A tyrosine on a helix of phosphopantetheine adenylyltransferase from Kocuria rhizophila marks the site considered here. Its ring shares a largely nonpolar surface with a proline and two methionines, bordered by loops and charged side chains. The binder is a helical miniprotein of 86 residues. All structures and outcomes described are computed predictions, untested by experiment.

Target sequence: MRRAICPGSFDPLHLGHCAVIRRATLLFDEVVVAVSTNPNKTHRFSEAQRIELVREVFADDPAVVVEPLESGLIADYAERRGAVALVKGLRNGADYDYELPMATMNRSLTGVETVFLPGEPSLLHVSSSLVMEVAALGGDVTSFVPPEVLRALEDE

Starting binder: SNNDPGFNKEEFVRNLPDYAAFTTDFVKKNPDATEDEYLDAMVGEFGPLVKKIKFLLAQIFRFIRALLKKGDVSKDDFIDRVFQGP

Folding the sequences together gives this model.
Amino acid sequence: MRRAICPGSFDPLHLGHCAVIRRATLLFDEVVVAVSTNPNKTHRFSEAQRIELVREVFADDPAVVVEPLESGLIADYAERRGAVALVKGLRNGADYDYELPMATMNRSLTGVETVFLPGEPSLLHVSSSLVMEVAALGGDVTSFVPPEVLRALEDE
Amino acid sequence: SNNDPGFNKEEFVRNLPDYAAFTTDFVKKNPDATEDEYLDAMVGEFGPLVKKIKFLLAQIFRFIRALLKKGDVSKDDFIDRVFQGP
Repeated sequence: MRRAICPGSFDPLHLGHCAVIRRATLLFDEVVVAVSTNPNKTHRFSEAQRIELVREVFADDPAVVVEPLESGLIADYAERRGAVALVKGLRNGADYDYELPMATMNRSLTGVETVFLPGEPSLLHVSSSLVMEVAALGGDVTSFVPPEVLRALEDE
Repeated sequence: SNNDPGFNKEEFVRNLPDYAAFTTDFVKKNPDATEDEYLDAMVGEFGPLVKKIKFLLAQIFRFIRALLKKGDVSKDDFIDRVFQGP
């Protein structure tokens, strides 16, 4: 059994996230999507909403498990869950510049490795901030988010 | 290495918000600073025992510098990548 952790706020989940998670299931037997919440930030969706949206989108995939990210070091969380790796998507070189030191730190803390997966080429421009900005202006985000998230945005 | 027998992980976790805040301010004020200059500043602020974690401090410095270059950065972005708060 090879388990990976895919951490993120997913606020909201978008198709770029979904592509990375689905590709991770090609490499690992189980992918734990660990939903992070920072109490010092204003999140667009509650933690419960974000967890439920990810579960709905991946209800068809028994390899995907969704849970809140436990408090403390992410490297310690990965160790407690028996994960062999953290998984992060990379869209561009700017992502790499800040993700590499974090991967290096997490390895130093517990020995956990980080696997980087290339972002889906047609989705490299997509971010949660872009989704919310376009939606706030009345734009169509159908091509950026799964239908579950689209419905959640319309219910706001 | 930060697996050094003198490393106190609990103390590191407790001080992370302060390290991130100081590092953010330092990088904003000193965009061309070297890692050695940063370490000297950390020693000045937190005392000489932070030298025991210089490898970890280097990663914090590189991360925060990279995020500030993107222009959408807070100390909370660092914490979200390494540490999940209560």

The binder's third helix lies along the target's Tyr98, Pro101, Met102 and Met105, with Phe63 against that tyrosine. Its first helix reaches the target's Leu73 and Leu109, and its fourth extends to the loops around Asn38 and Gly72. Each mutant is made from the current lead, initially this design, and compared with it.

Following L67R/V82A/F83K, predicted binding to the target is enhanced. On the third helix, Arg67 keeps the leucine's contact with the target's Tyr98 and adds a hydrogen bond to it. On the fourth, Ala82 gives up the target's Met105 but retains Met102 and a backbone hydrogen bond with Ile74. Lys83 touches the target's Leu73, though not Gly72 as the phenylalanine did. This comparison cannot divide the credit, and all three edits pass into the current lead.

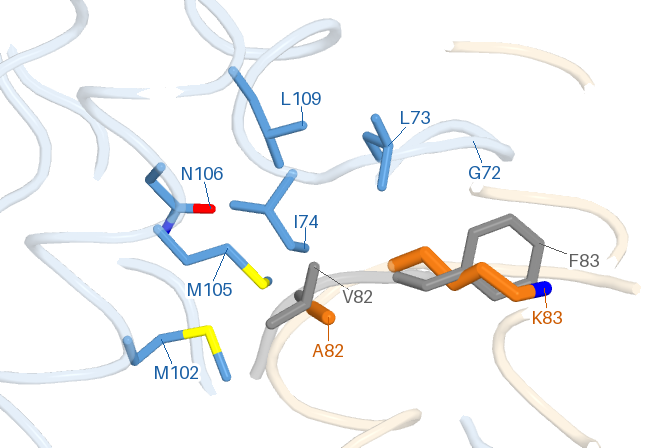
V82A/F83K near the target's Leu73, Ile74 and Met102, with old side chains gray, new ones orange and target residues blue. Dashes in these pictures mark polar contacts in a single prediction; some don't hold up in repeat predictions, and the text doesn't count them.

For the F78Y/D80N mutant, the modelled interface binds far worse. The binder's Phe78 rests on the target's Met102 and Met105, whereas Tyr78 lies elsewhere, by Leu124, His125 and Leu130. Asn80 loses the aspartate's hydrogen bond to the target's Asn38 and salt bridge with Lys41. A hydroxyl may sit poorly among methionines, or the lost charge may matter, and neither edit is kept.

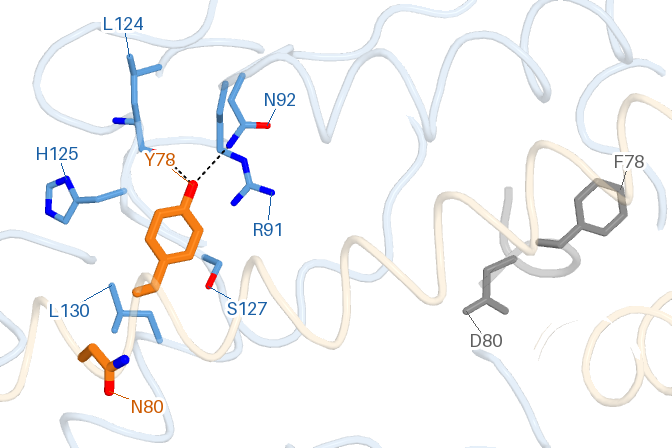
F78Y/D80N near the target's Leu124, His125 and Leu130, with the old binder laid onto the new pose.

As for D76K, the binder is predicted to end up binding much more weakly. Its Asp76, on the fourth helix, only grazes the target's Asn38 and Lys41, and the lysine finds no stable partner. Yet the binder shifts, Phe78 leaves both target methionines, and Arg67 loses its hydrogen bond. Repulsion from the target's Lys41 is a plausible cause, so even a light contact may constrain charge.

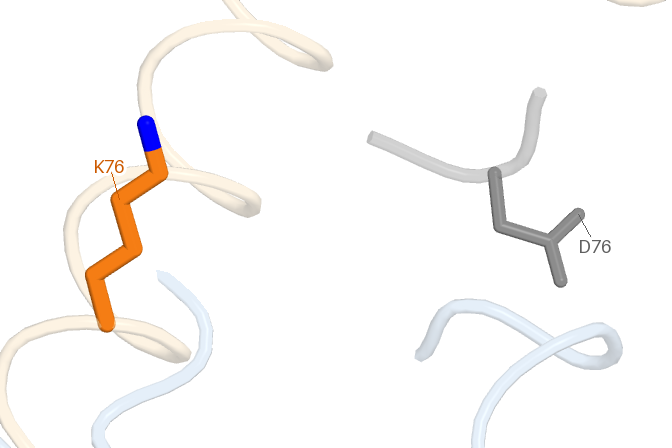
D76K, with the old binder laid onto the new pose and no target residue close enough to draw.

In summary, N2Q is a neutral change in predicted binding. Asn2, in the binder's opening loop, brushes the target's Ser108, and Gln2 forms a backbone hydrogen bond with it. Such a bond at a probably mobile chain end may be worth little, and the edit is dropped.

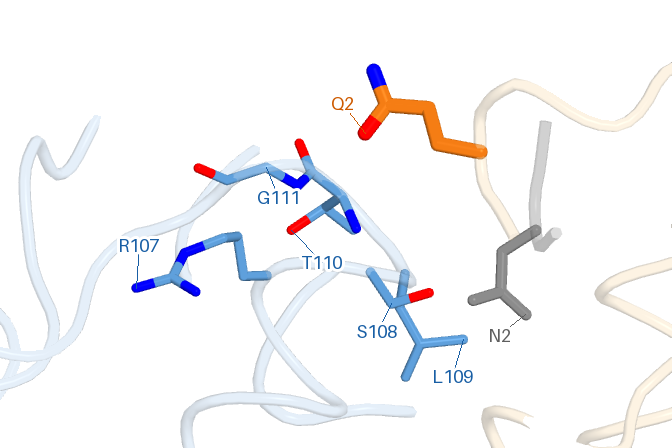
N2Q near the target's Ser108, with the old binder laid onto the new pose.

Against the current lead, R67L/A82V/Q84N is weaker in the predictions. The two reversions remove the hydrogen bonds to the target's Tyr98 and Ile74. At the end of the fourth helix, Gln84 reaches the target's Ser36, Thr37 and Leu69 through Gly72, while the shorter Asn84 keeps only a hydrogen bond to the Gly72 backbone. The binder's Asp80 also loses its salt bridge, so the blame cannot be placed on one edit.

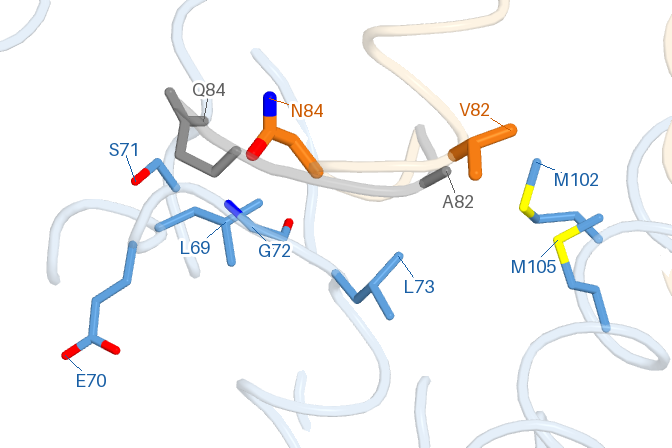
A82V/Q84N near the target's Leu69 through Leu73, Met102 and Met105.

For the binder carrying L16D/Q59F/R67K, predicted association is strongly disfavored relative to the current lead. The mutant has no reliable placement on the target, so its contacts cannot be read. Beforehand, Leu16 skims the target's Leu73, Gln59 lies against Pro101, Thr104 and Met105, and Arg67 bonds to Tyr98. A charge replacing leucine could unsettle the binder's first helix, or a rigid ring at 59 could crowd the interface, but both are conjecture.

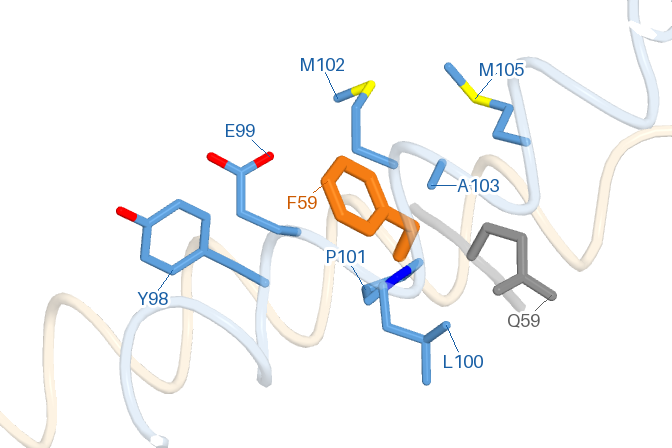
Q59F near the target's Pro101, Met102 and Met105, with the mutant laid onto the earlier design's pose.

Following N2D/K70M, the target is predicted to be bound more tightly. Asp2 stays as marginal to the target's Ser108 as the asparagine was. On the third helix, Lys70 touches the target's Ala94 and pairs with Asp95, but also lies near the positive Arg91. Met70 gives up both charge interactions and lies against Ala94 and Tyr98. Nonpolar packing without repulsion may outweigh a salt bridge here, although K70M is not tested alone. Both edits join the current lead.

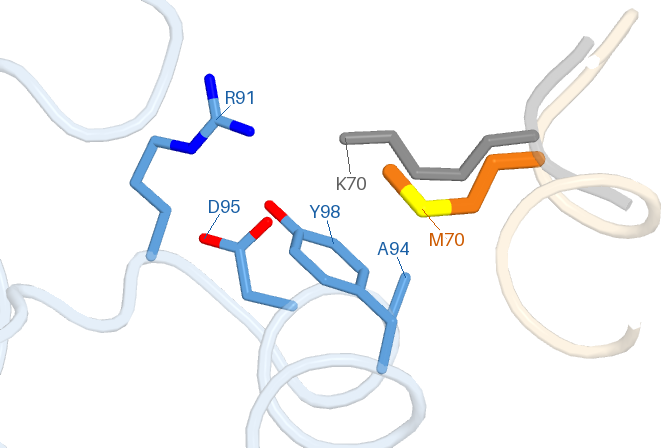
K70M among the target's Arg91, Ala94, Asp95 and Tyr98.

For the L56I/D76E mutant, the interface is expected to bind worse. On the third helix, Leu56 touches the target's Leu109, while Ile56, branched nearer its backbone, meets Met105 instead. The binder's Asp76 now rests against the target's Lys41, but the longer Glu76 hardly reaches it or Asn38. Both edits preserve chemical character, which suggests that shape matters at one or both positions. Neither is retained.

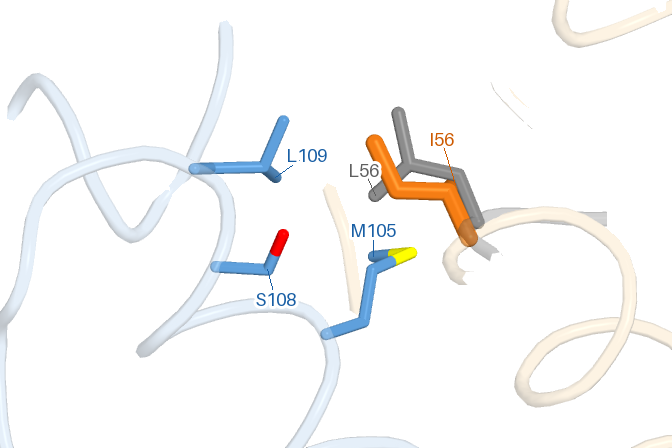
L56I beside the target's Met105, Ser108 and Leu109.

As for Q84Y, the binder ends up with better predicted binding. The glutamine's hydrogen bonds to the target's Thr37 and Gly72 disappear, as does its contact with Leu69 through Ser71. Tyr84 instead lies along the target's Ser36, Thr37, Asn38 and Pro39, and its backbone bonds to Ser36. Elsewhere the binder's Phe12 gains contact with Met105, while Asp80 loses its salt bridge. The broad ring probably suits this loop, since aromatic faces pack well on proline and peptide groups. This mutant becomes the current lead.

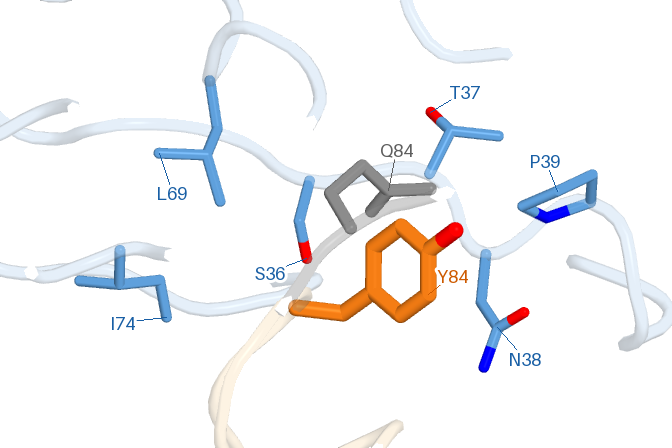
Q84Y along the target's Ser36 through Pro39, with the old binder laid onto the new pose.

In summary, A66L is a predicted setback. Alanine and leucine at this third-helix position both touch the target's Asp97 and Tyr98, so the contacts do not explain the result. The space may simply favor a small side chain, and the alanine stays.

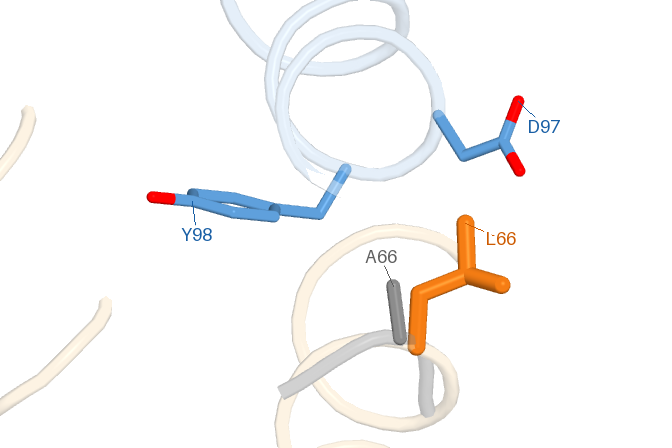
A66L against the target's Asp97 and Tyr98.

Compared with the current lead, K83L/Y84K is computed to be far weaker. Leu83 adds the target's Leu73 to the lysine's contact with Gly72. Lys84 abandons the Ser36 loop for the target's Leu69 through Gly72 and forms a salt bridge with Glu47. The binder's Pro86 also loses a backbone hydrogen bond with the target's Ser9. The new contacts evidently do not compensate, and losing the ring is a likely, though not isolated, cause.

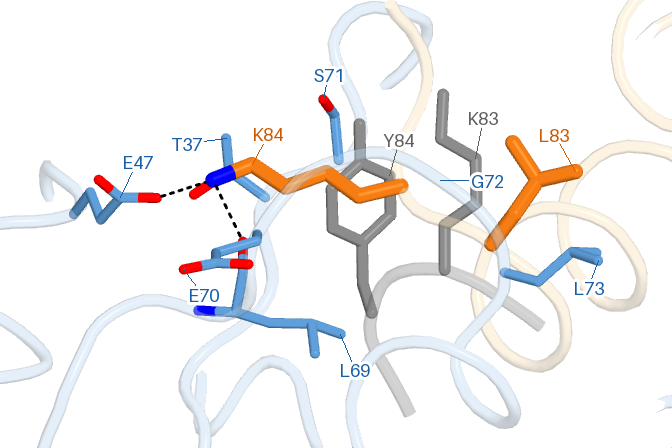
K83L/Y84K near the target's Glu47 and Leu69 through Leu73, with the old binder laid onto the new pose.

For the binder carrying R81E, predicted association is on par with the current lead. On the fourth helix, Arg81 bonds to the target's Tyr98 and pairs with Glu99, but sits near the like-charged Lys88. Glu81 loses Tyr98 and reverses the arrangement, pairing with Lys88 while lying near Glu99. Both touch the target's Met102. Either charge meets attraction and repulsion, which may explain the tie, and the arginine remains.

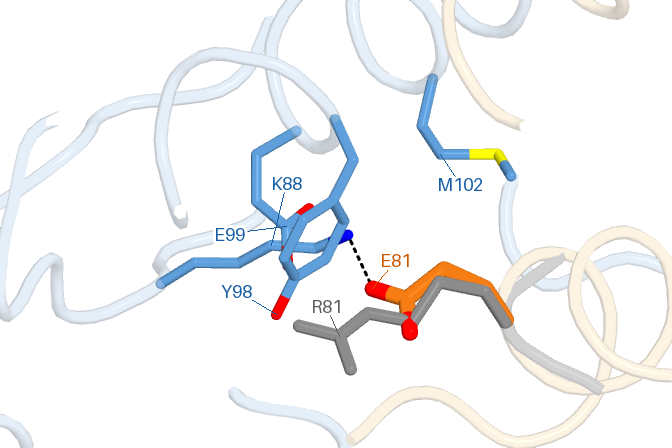
R81E among the target's Lys88, Tyr98, Glu99 and Met102.

Following K83W, modelled binding is essentially unaltered. Tryptophan keeps the lysine's contact with the target's Gly72 and adds Leu73, and the binder's Asp80 regains its salt bridge with Lys41. The position seems to tolerate bulk without rewarding it, and the edit is not adopted.

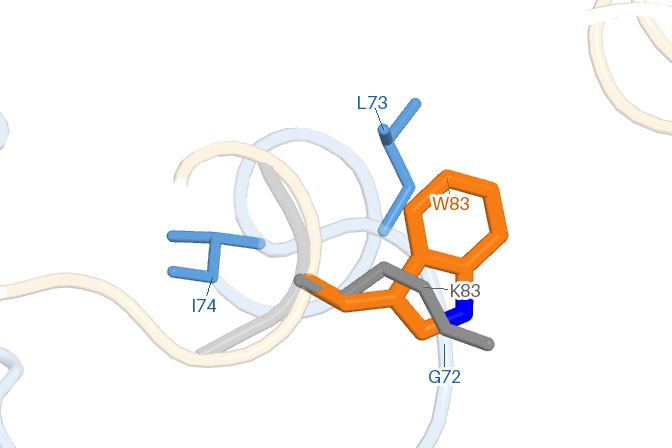
K83W beside the target's Gly72, Leu73 and Ile74.

For the A82V mutant, the predicted interface binds worse. Valine keeps the target's Met102 and the backbone bond with Ile74, and even adds Leu73. Its neighbors lose ground, however: Arg81 no longer packs against the target's Tyr98, Lys83 leaves Gly72, and Tyr84 stops packing against Ser36. The branched side chain probably disturbs the seating of the fourth helix. Alanine stays, and this isolated reversal suggests that it contributed to the first mutant's gain.

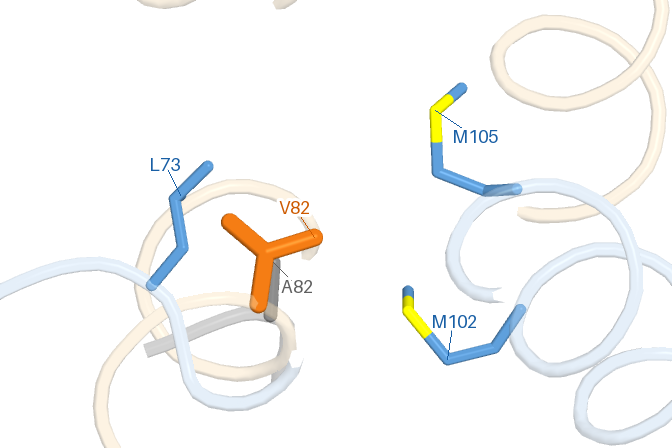
A82V near the target's Leu73, Met102 and Met105.

As for R62L/R81N/Y84M, the binder is expected to bind far less well. Leu62, on the third helix, touches the target's Pro101 just as the arginine does. Asn81 retains the target's Met102 but loses Tyr98 and Glu99, and Met84 leaves the Ser36 loop for Leu73. The effects cannot be separated, but a large predicted loss again accompanies removal of the binder's Tyr84.

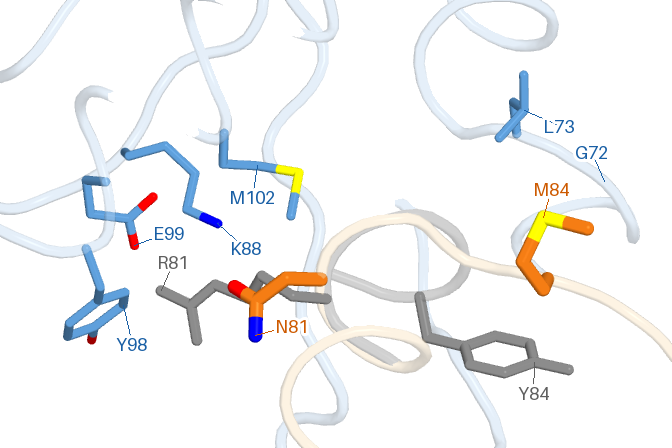
R81N/Y84M near the target's Leu73, Tyr98, Glu99 and Met102, with the old binder laid onto the new pose.

In summary, V13I makes no appreciable difference to predicted binding. Both side chains reach from the first helix to the target's Leu73, so the extra carbon appears to add little, and valine is kept.

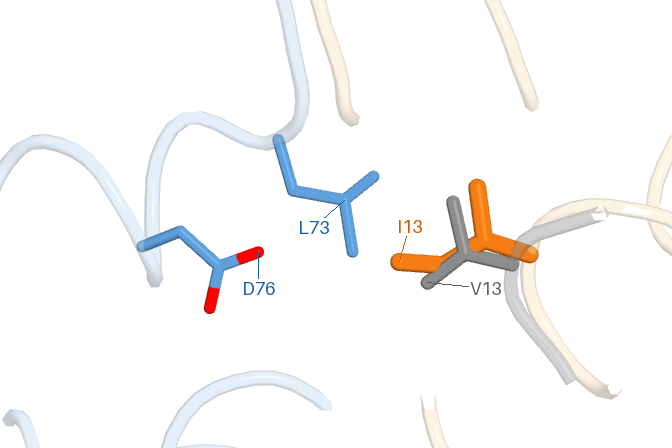
V13I beside the target's Leu73 and Asp76.

The best design overall is therefore the lead established by Q84Y, carrying N2D/L67R/K70M/V82A/F83K/Q84Y. Its interface is confidently modelled, and its predicted binding is far better than that of the starting design.

Final binder: SDNDPGFNKEEFVRNLPDYAAFTTDFVKKNPDATEDEYLDAMVGEFGPLVKKIKFLLAQIFRFIRARLKMGDVSKDDFIDRAKYGP

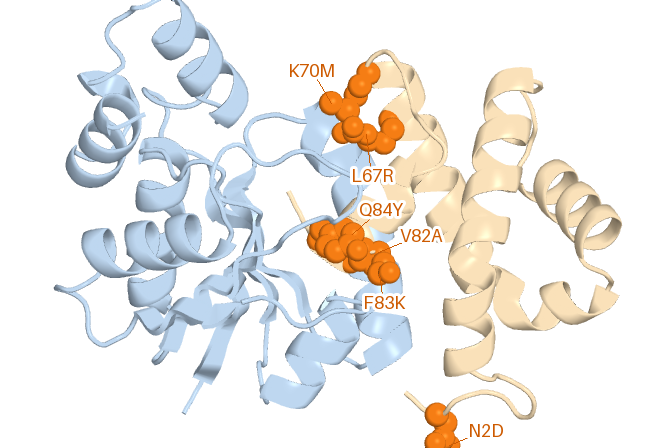
The final complex, with the target pale blue, the binder pale orange and side chains that differ from the start as orange spheres.

For this target, the predictions favor a largely nonpolar face over its Tyr98, Pro101, Met102, Met105 and Leu109. The binder supplies this through Phe12, Leu56, Phe63 and Phe78, supported by Gln59, although none is tested alone. Arg67 and Met70, each introduced alongside other edits, add packing around the target's Tyr98. The clearest preferences, from single edits, are for tyrosine at binder position 84 against the target's Ser36 through Pro39, and for small alanines at 66 and 82.

The predictions also favor keeping aspartate at binder position 76, near the target's Lys41, and less certainly at 80, near Asn38. Position 81 accepts either arginine or glutamate, while 2, 13 and 83 show some latitude. The changes to avoid are a positive charge at 76, added bulk at 66 or 82, and loss of the ring at 84, even when the replacement brings new contacts.